The target is a bacterial globin domain-containing protein, or possibly one domain of it. Its binding site is mostly helical, with hydrophobic side chains set among charged ones.

Target sequence: MSNQAECDLALFQASLQRATGDPAFYDLFYQRFIESSPNIARVFQNRDMVQLKKKLAITLEMVADTAEGKPGLMMYLEMLGKIHQRLEIKGAYFNGWRDALLETVAETDPDLDEATRQAWRQVIDDVTTRMLQG

Starting minibinder, 77 residues: PEEFYLLLFPFDFAYGIEFYKDFYRYFERHGKKFSREDKLIAIDRFLRMMAADSDDGDSEEVREAYRELLELVEEQQ

Predicted complex (target, then binder):
């Protein structure tokens, strides 16, 4: 792991804790994600927001664990990638998800700067790449 | 476009109760190449996402899935 990767990880971890510590974090994220596409809005129209917030928290934990290099995630990431391929999930939904997340972090992390924003992008892109490579 | 596409987050959509058969099929076909530890971690992650679909997080579906997946782990050892 390069020194830049260790720096990005540290910035990401600190920012994640600050952002998710804001009680509005999960509501703001889903508001922005739902607004990103009429198709997404339709999918979430009658969903239980308590369940959705739990799912996002679990997802962010997985992203952090993968970025930290914790063992045992390779099978899980390969499975996700194959399911995405079989269902032909469009990359545009990844971009909408990522952008909604970053905008939410900007509203909930009072210490966010450009270096930290780039660390988020790098961590998310790295995890996404590992998933899609299978 | 099918409703399956539209139920999806990039990372979350594979983890719900409606995708258990997909996870089981993947595990059955590809699980042997992974260690027991990797298999147990993957099961834990998936079952936590399944549990998020229920009010109490401890549904009969989650318990049945756990039993079925553990049997598959033992068969692949």
């Amino acid at each position: 792991m390069s020194n830049q990767a260790e720096c990005d990880l540290a910035l990401f971890q600190a920012s994640l804790q600050r952002a998710t510590g804001d009680p509005a974090f999960y509501d703001l994220f889903y508001q922005r994600f739902i607004e990103s596409s009429p198709n997404i809005a339709r999918v979430f129209q009658n969903r239980d927001m308590v369940q959705l917030k739990k799912k996002l928290a679990i997802t962010l934990e997985m992203v952090a664990d993968t970025a930290e290099g914790k063992p045992g995630l390779m099978m899980y990431l390969e499975m996700l990638g194959k399911i995405h391929q079989r269902l032909e999930i469009k990359g545009a939904y990844f971009n909408g998800w990522r952008d909604a997340l970053l905008e939410t972090v900007a509203e909930t992390d009072p210490d966010l700067d450009e270096a930290t924003r780039q660390a988020w992008r790098q961590v998310i892109d790295d995890v996404t790449t590992r998933m899609l490579q299978g | 476009p099918e409703e399956f596409y539209l139920l999806l987050f990039p990372f979350d959509f594979a983890y719900g109760i409606e995708f258990y058969k997909d996870f089981y099929r993947y595990f059955e076909r590809h699980g042997k190449k992974f260690s027991r530890e990797d298999k147990l971690i993957a099961i834990d992650r998936f079952l936590r996402m399944m549990a998020a679909d229920s009010d109490d997080g401890d549904s009969e579906e989650v318990r049945e899935a756990y039993r079925e997946l553990l049997e598959l782990v033992e068969e692949q050892q």

Every structure and every change in binding described here is computed, and none has been checked by experiment. Each step makes substitutions in the parent, the best binder so far. Residues belong to the binder unless labelled as the target's.

## Step 1

Q: To begin simply, what do phenylalanine 9 to tyrosine, phenylalanine 46 to histidine and alanine 52 to arginine do to affinity?

A: They sharply reduce predicted affinity. Tyr9 settles against target Leu52 and Lys55, and Arg52 pairs with target Glu61. But the binder shifts, and Arg45 and Met49 leave target Tyr76 and Lys55, losses that may outweigh the gains.

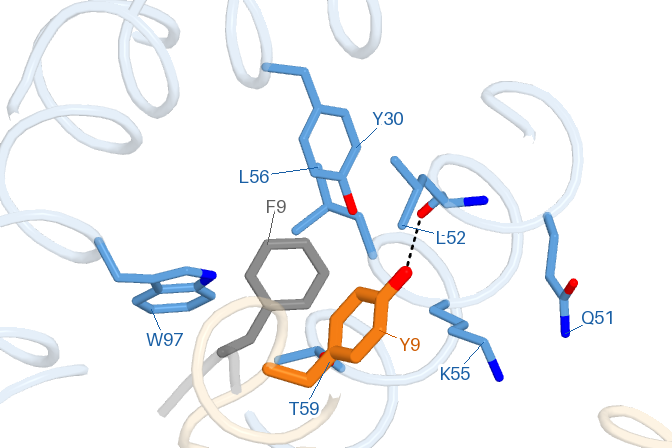
Phenylalanine 9 to tyrosine near target Leu52 and Lys55, with the old side chain gray, the new orange and target residues blue. In every panel, a dashed line is a polar contact in that particular model; the text follows the consensus of the predictions, so the two can differ.

## Step 2

Q: Are proline 10 to glutamine, aspartate 12 to leucine, phenylalanine 27 to leucine and alanine 42 to isoleucine favourable or unfavourable for binding?

A: Unfavourable, by prediction. The binder moves, losing hydrogen bonds from Pro10's backbone to target His84 and from Asp12 to target Thr59. Rigid proline may have helped shape this loop.

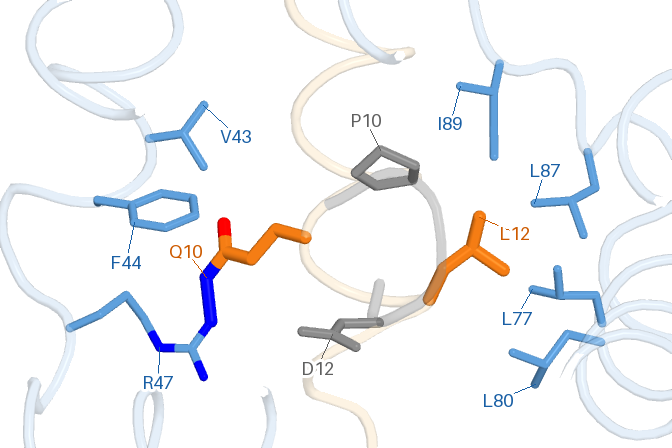
Aspartate 12 to leucine and proline 10 to glutamine, with target Val43, Leu77 and Leu80.

## Step 3

Q: Any binding benefit from tyrosine 5 to phenylalanine, phenylalanine 11 to proline and methionine 49 to histidine?

A: None; they are a large predicted liability. Phe11 sat in a largely hydrophobic pocket including target Met62, Trp97 and Met131, whereas Pro11 holds no lasting contact. Losing the ring plausibly outweighs His49's new hydrogen bond to target Thr59.

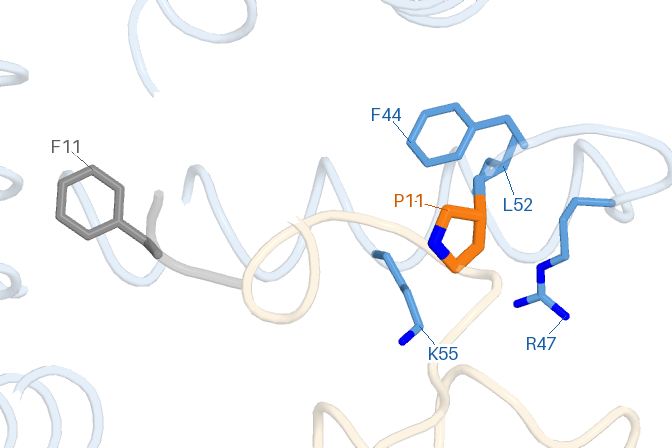
Phenylalanine 11 to proline, the old binder overlaid on the new pose, with target Phe44 and Lys55.

## Step 4

Q: What happens to affinity with leucine 8 to phenylalanine, phenylalanine 19 to tyrosine, phenylalanine 34 to isoleucine and phenylalanine 46 to alanine?

A: Computed affinity falls steeply. Phe34 lay against target Met74, Met75 and Glu78; in the shifted complex, Ile34 meets target Pro71 instead. Phe11 also leaves target Met62 and Met131, suggesting poorer packing in both regions.

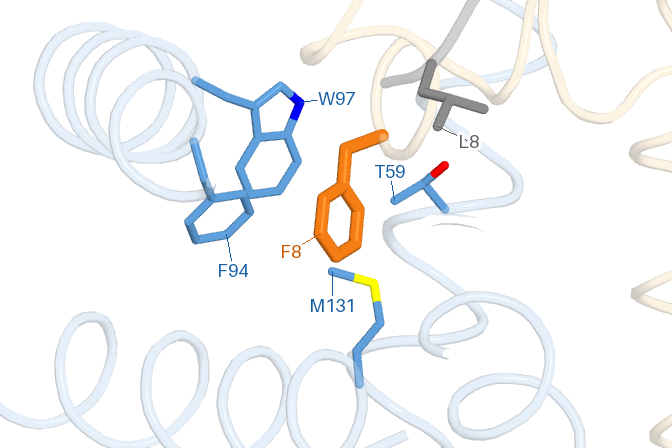
Leucine 8 to phenylalanine, the old binder overlaid, with target Phe94 and Trp97.

## Step 5

Q: Favourable or unfavourable: tyrosine 5 to serine, phenylalanine 9 to valine, phenylalanine 27 to valine and aspartate 53 to asparagine?

A: Unfavourable for modelled binding. Val9 gains target Phe33 and Phe44, but little Ser5 only grazes target Leu87 and Ile89, where tyrosine packed. Neutral Asn53 turns a salt bridge with target Lys55 into a hydrogen bond, another possible cost.

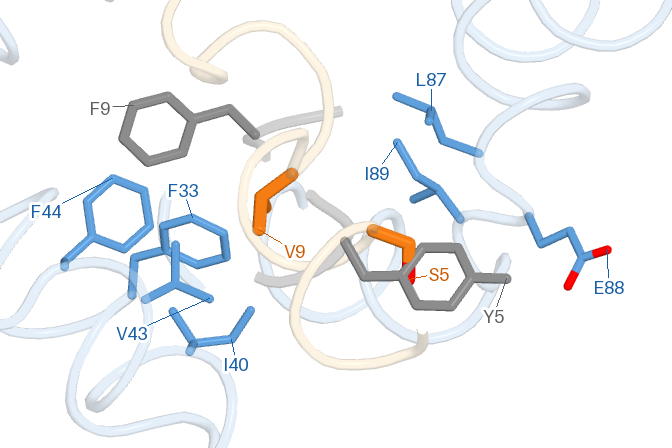
Phenylalanine 9 to valine and tyrosine 5 to serine, with target Phe33, Phe44 and Leu87.

## Step 6

Q: Does binding gain from leucine 6 to alanine, leucine 7 to isoleucine and methionine 49 to arginine?

A: No, it is predicted to weaken. Ala6 loses leucine's contact with target Val43. Arg49 hydrogen-bonds to target Thr59 and Tyr76, but its charge may sit poorly against hydrophobic target Ile58.

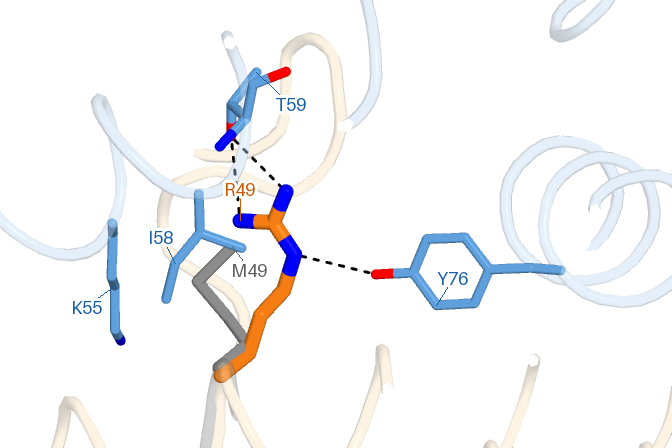
Methionine 49 to arginine, with target Ile58, Thr59 and Tyr76.

## Step 7

Q: What do tyrosine 5 to phenylalanine, phenylalanine 11 to tyrosine, alanine 14 to isoleucine and isoleucine 41 to valine do to affinity?

A: They leave predicted affinity about level, so the parent stays. The binder repositions, Phe5 disengages, and Tyr11 rests on target Lys55 instead of the pocket. New contacts may compensate: Ile14 meets target Arg47, and Arg45 pairs with target Glu61.

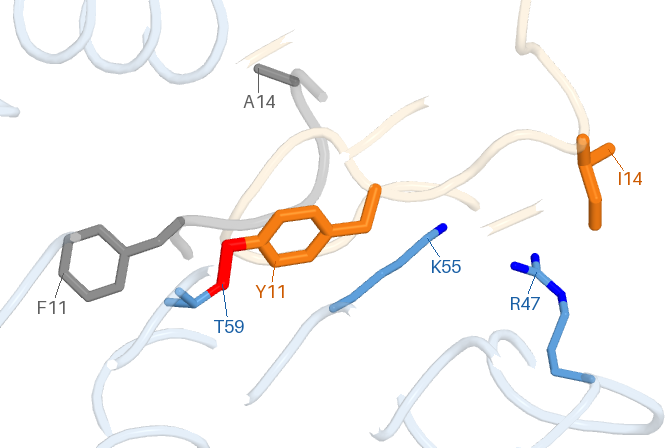
Phenylalanine 11 to tyrosine and alanine 14 to isoleucine, the old binder overlaid, with target Arg47 and Lys55.

## Step 8

Q: Would you call phenylalanine 11 to valine, alanine 42 to phenylalanine and alanine 52 to asparagine favourable or unfavourable?

A: Strongly unfavourable, as computed. Phe42 and Asn52 find additional partners, but Val11 keeps none of the ring's pocket contacts, and the displaced Pro10 leaves target Phe94. A small hydrophobic side chain seems a poor stand-in for an aromatic one here.

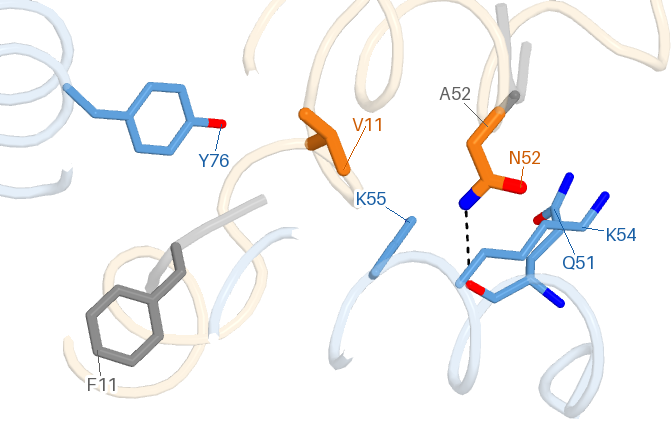
Phenylalanine 11 to valine and alanine 52 to asparagine, the old binder overlaid, with target Gln51 and Lys55.

## Step 9

Q: Any benefit from tyrosine 15 to glutamate, phenylalanine 34 to asparagine and lysine 39 to tyrosine?

A: None; predicted binding is far worse. Tyr39 keeps contact with target Met75, but the pose changes and Glu15 and Asn34 find no stable partners. These polar residues probably cannot replace the rings that covered target Leu80, Met74 and Met75.

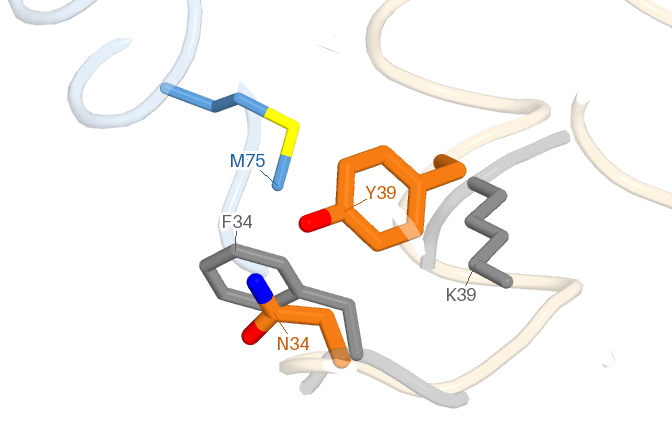
Phenylalanine 34 to asparagine and lysine 39 to tyrosine, the old binder overlaid, with target Met75.

## Step 10

Q: How does affinity respond to lysine 39 to arginine, alanine 52 to asparagine and serine 54 to threonine?

A: It is predicted to drop. Arg39 still lies on target Met75, but Asn52 only brushes target Lys55, where alanine packed. Asp53 also loses its backbone hydrogen bond to target Gln51, so the second helix's end may fit less snugly.

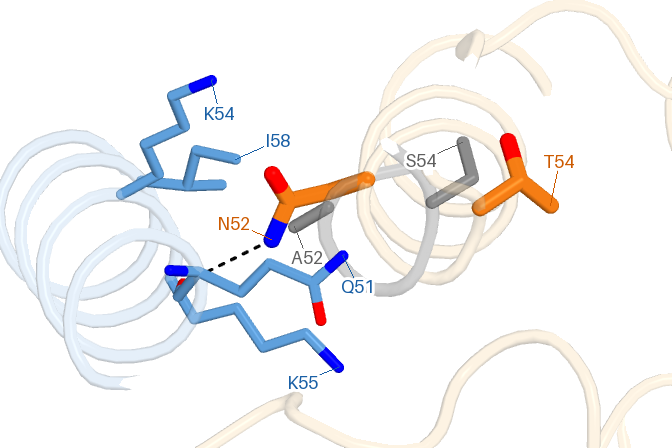
Alanine 52 to asparagine and serine 54 to threonine, with target Gln51, Lys54 and Lys55.

## Step 11

Q: Are phenylalanine 9 to isoleucine, tyrosine 26 to phenylalanine, aspartate 38 to asparagine and arginine 45 to glutamate favourable or unfavourable?

A: Unfavourable for predicted binding. Arg45 formed a salt bridge with target Asp65, and Glu45 brings a negative charge that this acidic neighbourhood probably repels. Phe26 preserves tyrosine's packing but gives up its hydrogen bond to target Glu78.

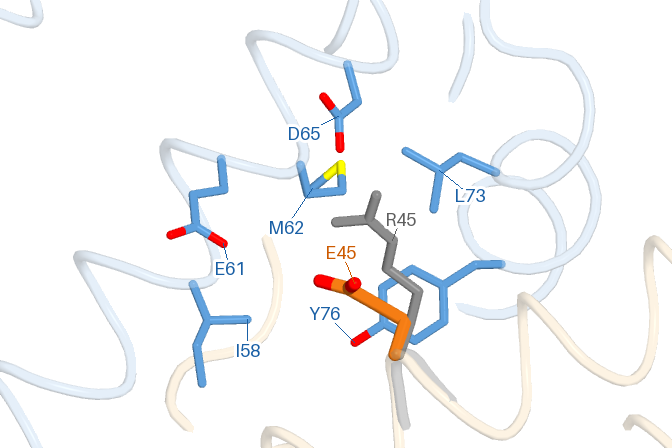
Arginine 45 to glutamate, with target Glu61, Met62 and Asp65.

## Step 12

Q: Is anything gained from phenylalanine 9 to tryptophan, arginine 45 to asparagine and alanine 52 to histidine?

A: No, they carry a large predicted penalty. The parent's Arg45 reached target Met62, Asp65, Leu73 and Tyr76, but this variant cannot be placed reliably, so contacts cannot explain the result.

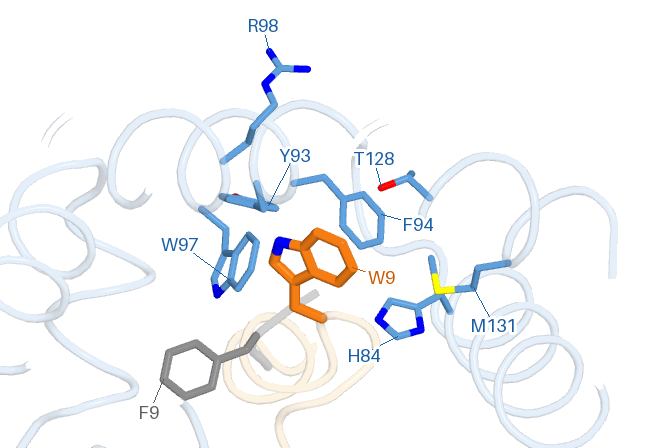
Phenylalanine 9 to tryptophan, with target His84, Phe94 and Trp97.

## Step 13

Q: What do tyrosine 26 to phenylalanine, phenylalanine 34 to tyrosine and arginine 45 to tryptophan do to affinity?

A: They raise predicted affinity, and this design becomes the parent. Trp45 gives up the salt bridge but keeps arginine's packing partners and adds target Ile58 and Glu61. Tyr34 supplies a hydrogen bond to target Glu78 as position 26 loses one. Tryptophan's broad ring plausibly helps, though no substitution is tested alone.

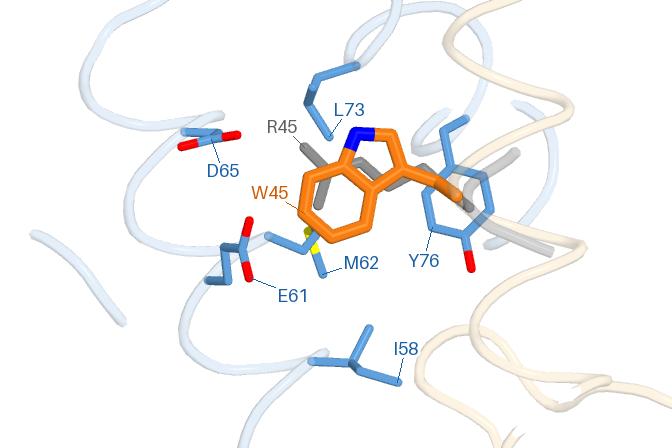
Arginine 45 to tryptophan, with target Ile58, Met62, Leu73 and Tyr76.

## Step 14

Q: Favourable or unfavourable: alanine 14 to proline, phenylalanine 27 to leucine, aspartate 38 to serine and isoleucine 41 to valine?

A: Neither; the prediction looks neutral, and the parent stays. Leu27 and Val41 still cover target Met75 and Gly72, respectively. Ser38 loses aspartate's hydrogen bond to the target's Gly72 backbone, perhaps offset by Leu8 reaching target Val43 and Phe44.

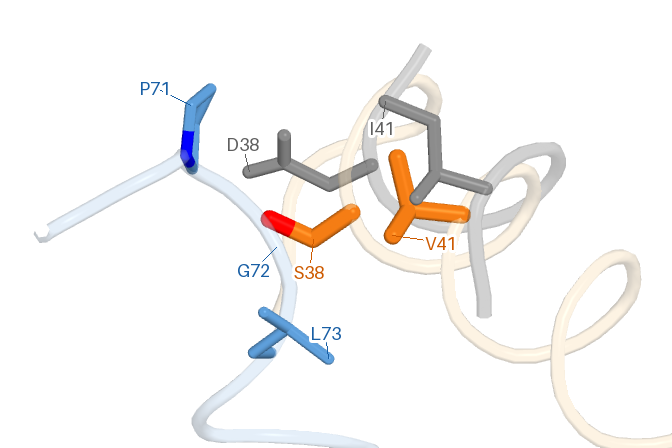
Isoleucine 41 to valine and aspartate 38 to serine, with target Pro71, Gly72 and Leu73.

## Step 15

Q: Any binding benefit from leucine 6 to isoleucine, phenylalanine 19 to tyrosine and aspartate 22 to alanine?

A: No clear benefit or harm is predicted, so the parent remains. As the binder shifts, Ile6 loosens from target Val43 and Tyr19 leaves target Ile83 and Leu87. Ala22 loses the salt bridge to target Arg86, which appears dispensable.

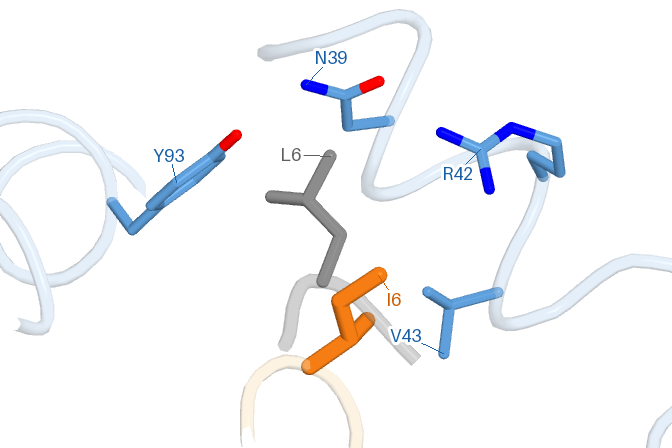
Leucine 6 to isoleucine, with target Asn39 and Val43.

## Step 16

Q: Where does affinity go with phenylalanine 23 to leucine, phenylalanine 26 to methionine and alanine 52 to glycine?

A: Computed affinity hardly moves, and the parent is retained. Leu23 and Met26 both lose target Met79, with Met26 keeping only target Lys82. In the altered pose Phe27 picks up that methionine, possibly cushioning the loss.

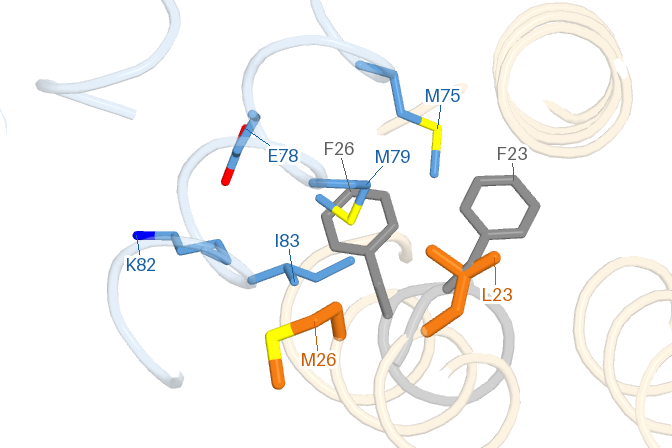
Phenylalanine 26 to methionine and phenylalanine 23 to leucine, with target Met79, Lys82 and Ile83.

## Step 17

Q: Are leucine 6 to arginine, leucine 8 to alanine, phenylalanine 9 to isoleucine and aspartate 22 to arginine favourable or unfavourable?

A: Favourable for predicted binding, making this the new parent. Where Phe9 met target Ile89, Ile9 nestles against target Phe33, Val43 and Phe44. Pro10 gains target Ile89 and Tyr93, and Phe11's backbone hydrogen-bonds to target His84. A better-seated loop may outweigh the faint contacts of Arg6 and Ala8 and the like charges of Arg22 and target Arg86.

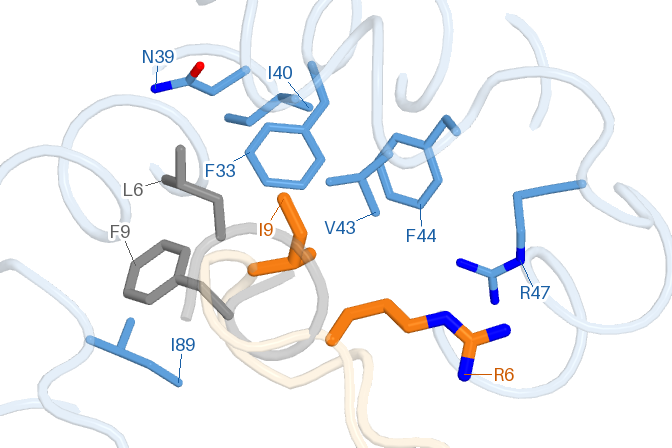
Phenylalanine 9 to isoleucine and leucine 6 to arginine, with target Phe33, Val43 and Phe44.

## Step 18

Q: Does binding benefit from phenylalanine 11 to arginine, phenylalanine 19 to isoleucine, phenylalanine 26 to aspartate and phenylalanine 27 to methionine?

A: No, they are a severe predicted liability. The binder shifts, with Arg11 outside the pocket beside the similarly charged target Arg47. Asp26 loses the ring's packing on target Met75 and Met79. Charges probably suit neither hydrophobic surface.

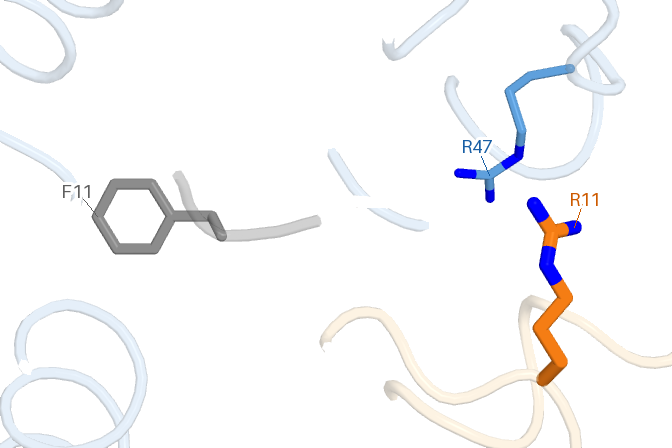
Phenylalanine 11 to arginine, the old binder overlaid, with target Arg47.

## What the target wants

The best design comes from step 17 and is predicted to bind far better than the start. It carries Phe26, Tyr34 and Trp45 from step 13, plus Arg6, Ala8, Ile9 and Arg22.

Final sequence: PEEFYRLAIPFDFAYGIEFYKRFYRFFERHGKKYSREDKLIAIDWFLRMMAADSDDGDSEEVREAYRELLELVEEQQ

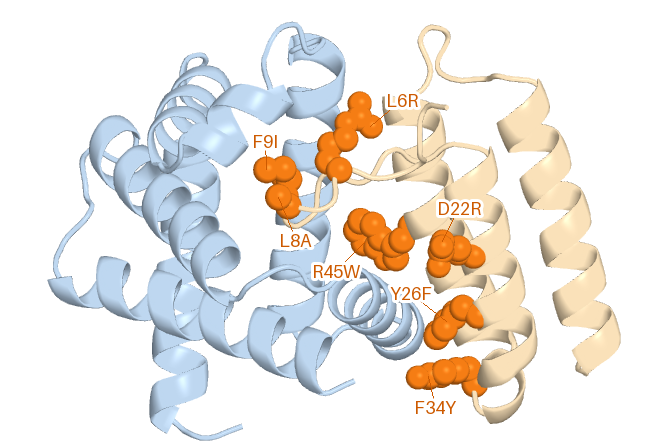
The whole final complex, target pale blue and binder pale orange, with side chains that differ from the start as orange spheres.

The final interface is modelled with confidence, but substitutions come in groups, so preferences at single positions are inferences. Ile9 and Phe26, for instance, also appear in a design that fares worse.

In the binder's opening loop, the predictions favour isoleucine at 9 against target Phe33, Val43 and Phe44, proline at 10, and an aromatic ring at 11. Phenylalanine there occupies the pocket at target Met62, Trp97 and Met131, while tyrosine is tolerated in another pose.

Further along, they favour rings at 26 and 34 around target Met75, with a hydrogen bond to target Glu78, although methionine is tolerated at 26. They also favour broad tryptophan at 45 across target Ile58, Met62, Leu73 and Tyr76, methionine at 49, and aspartate at 53 beside target Lys55.

The predictions argue against proline, valine or arginine at 11, aspartate at 26, isoleucine or asparagine at 34, glutamate or asparagine at 45, and larger polar replacements for alanine at 52. Overall, they favour covering the target's hydrophobic patches over preserving every salt bridge.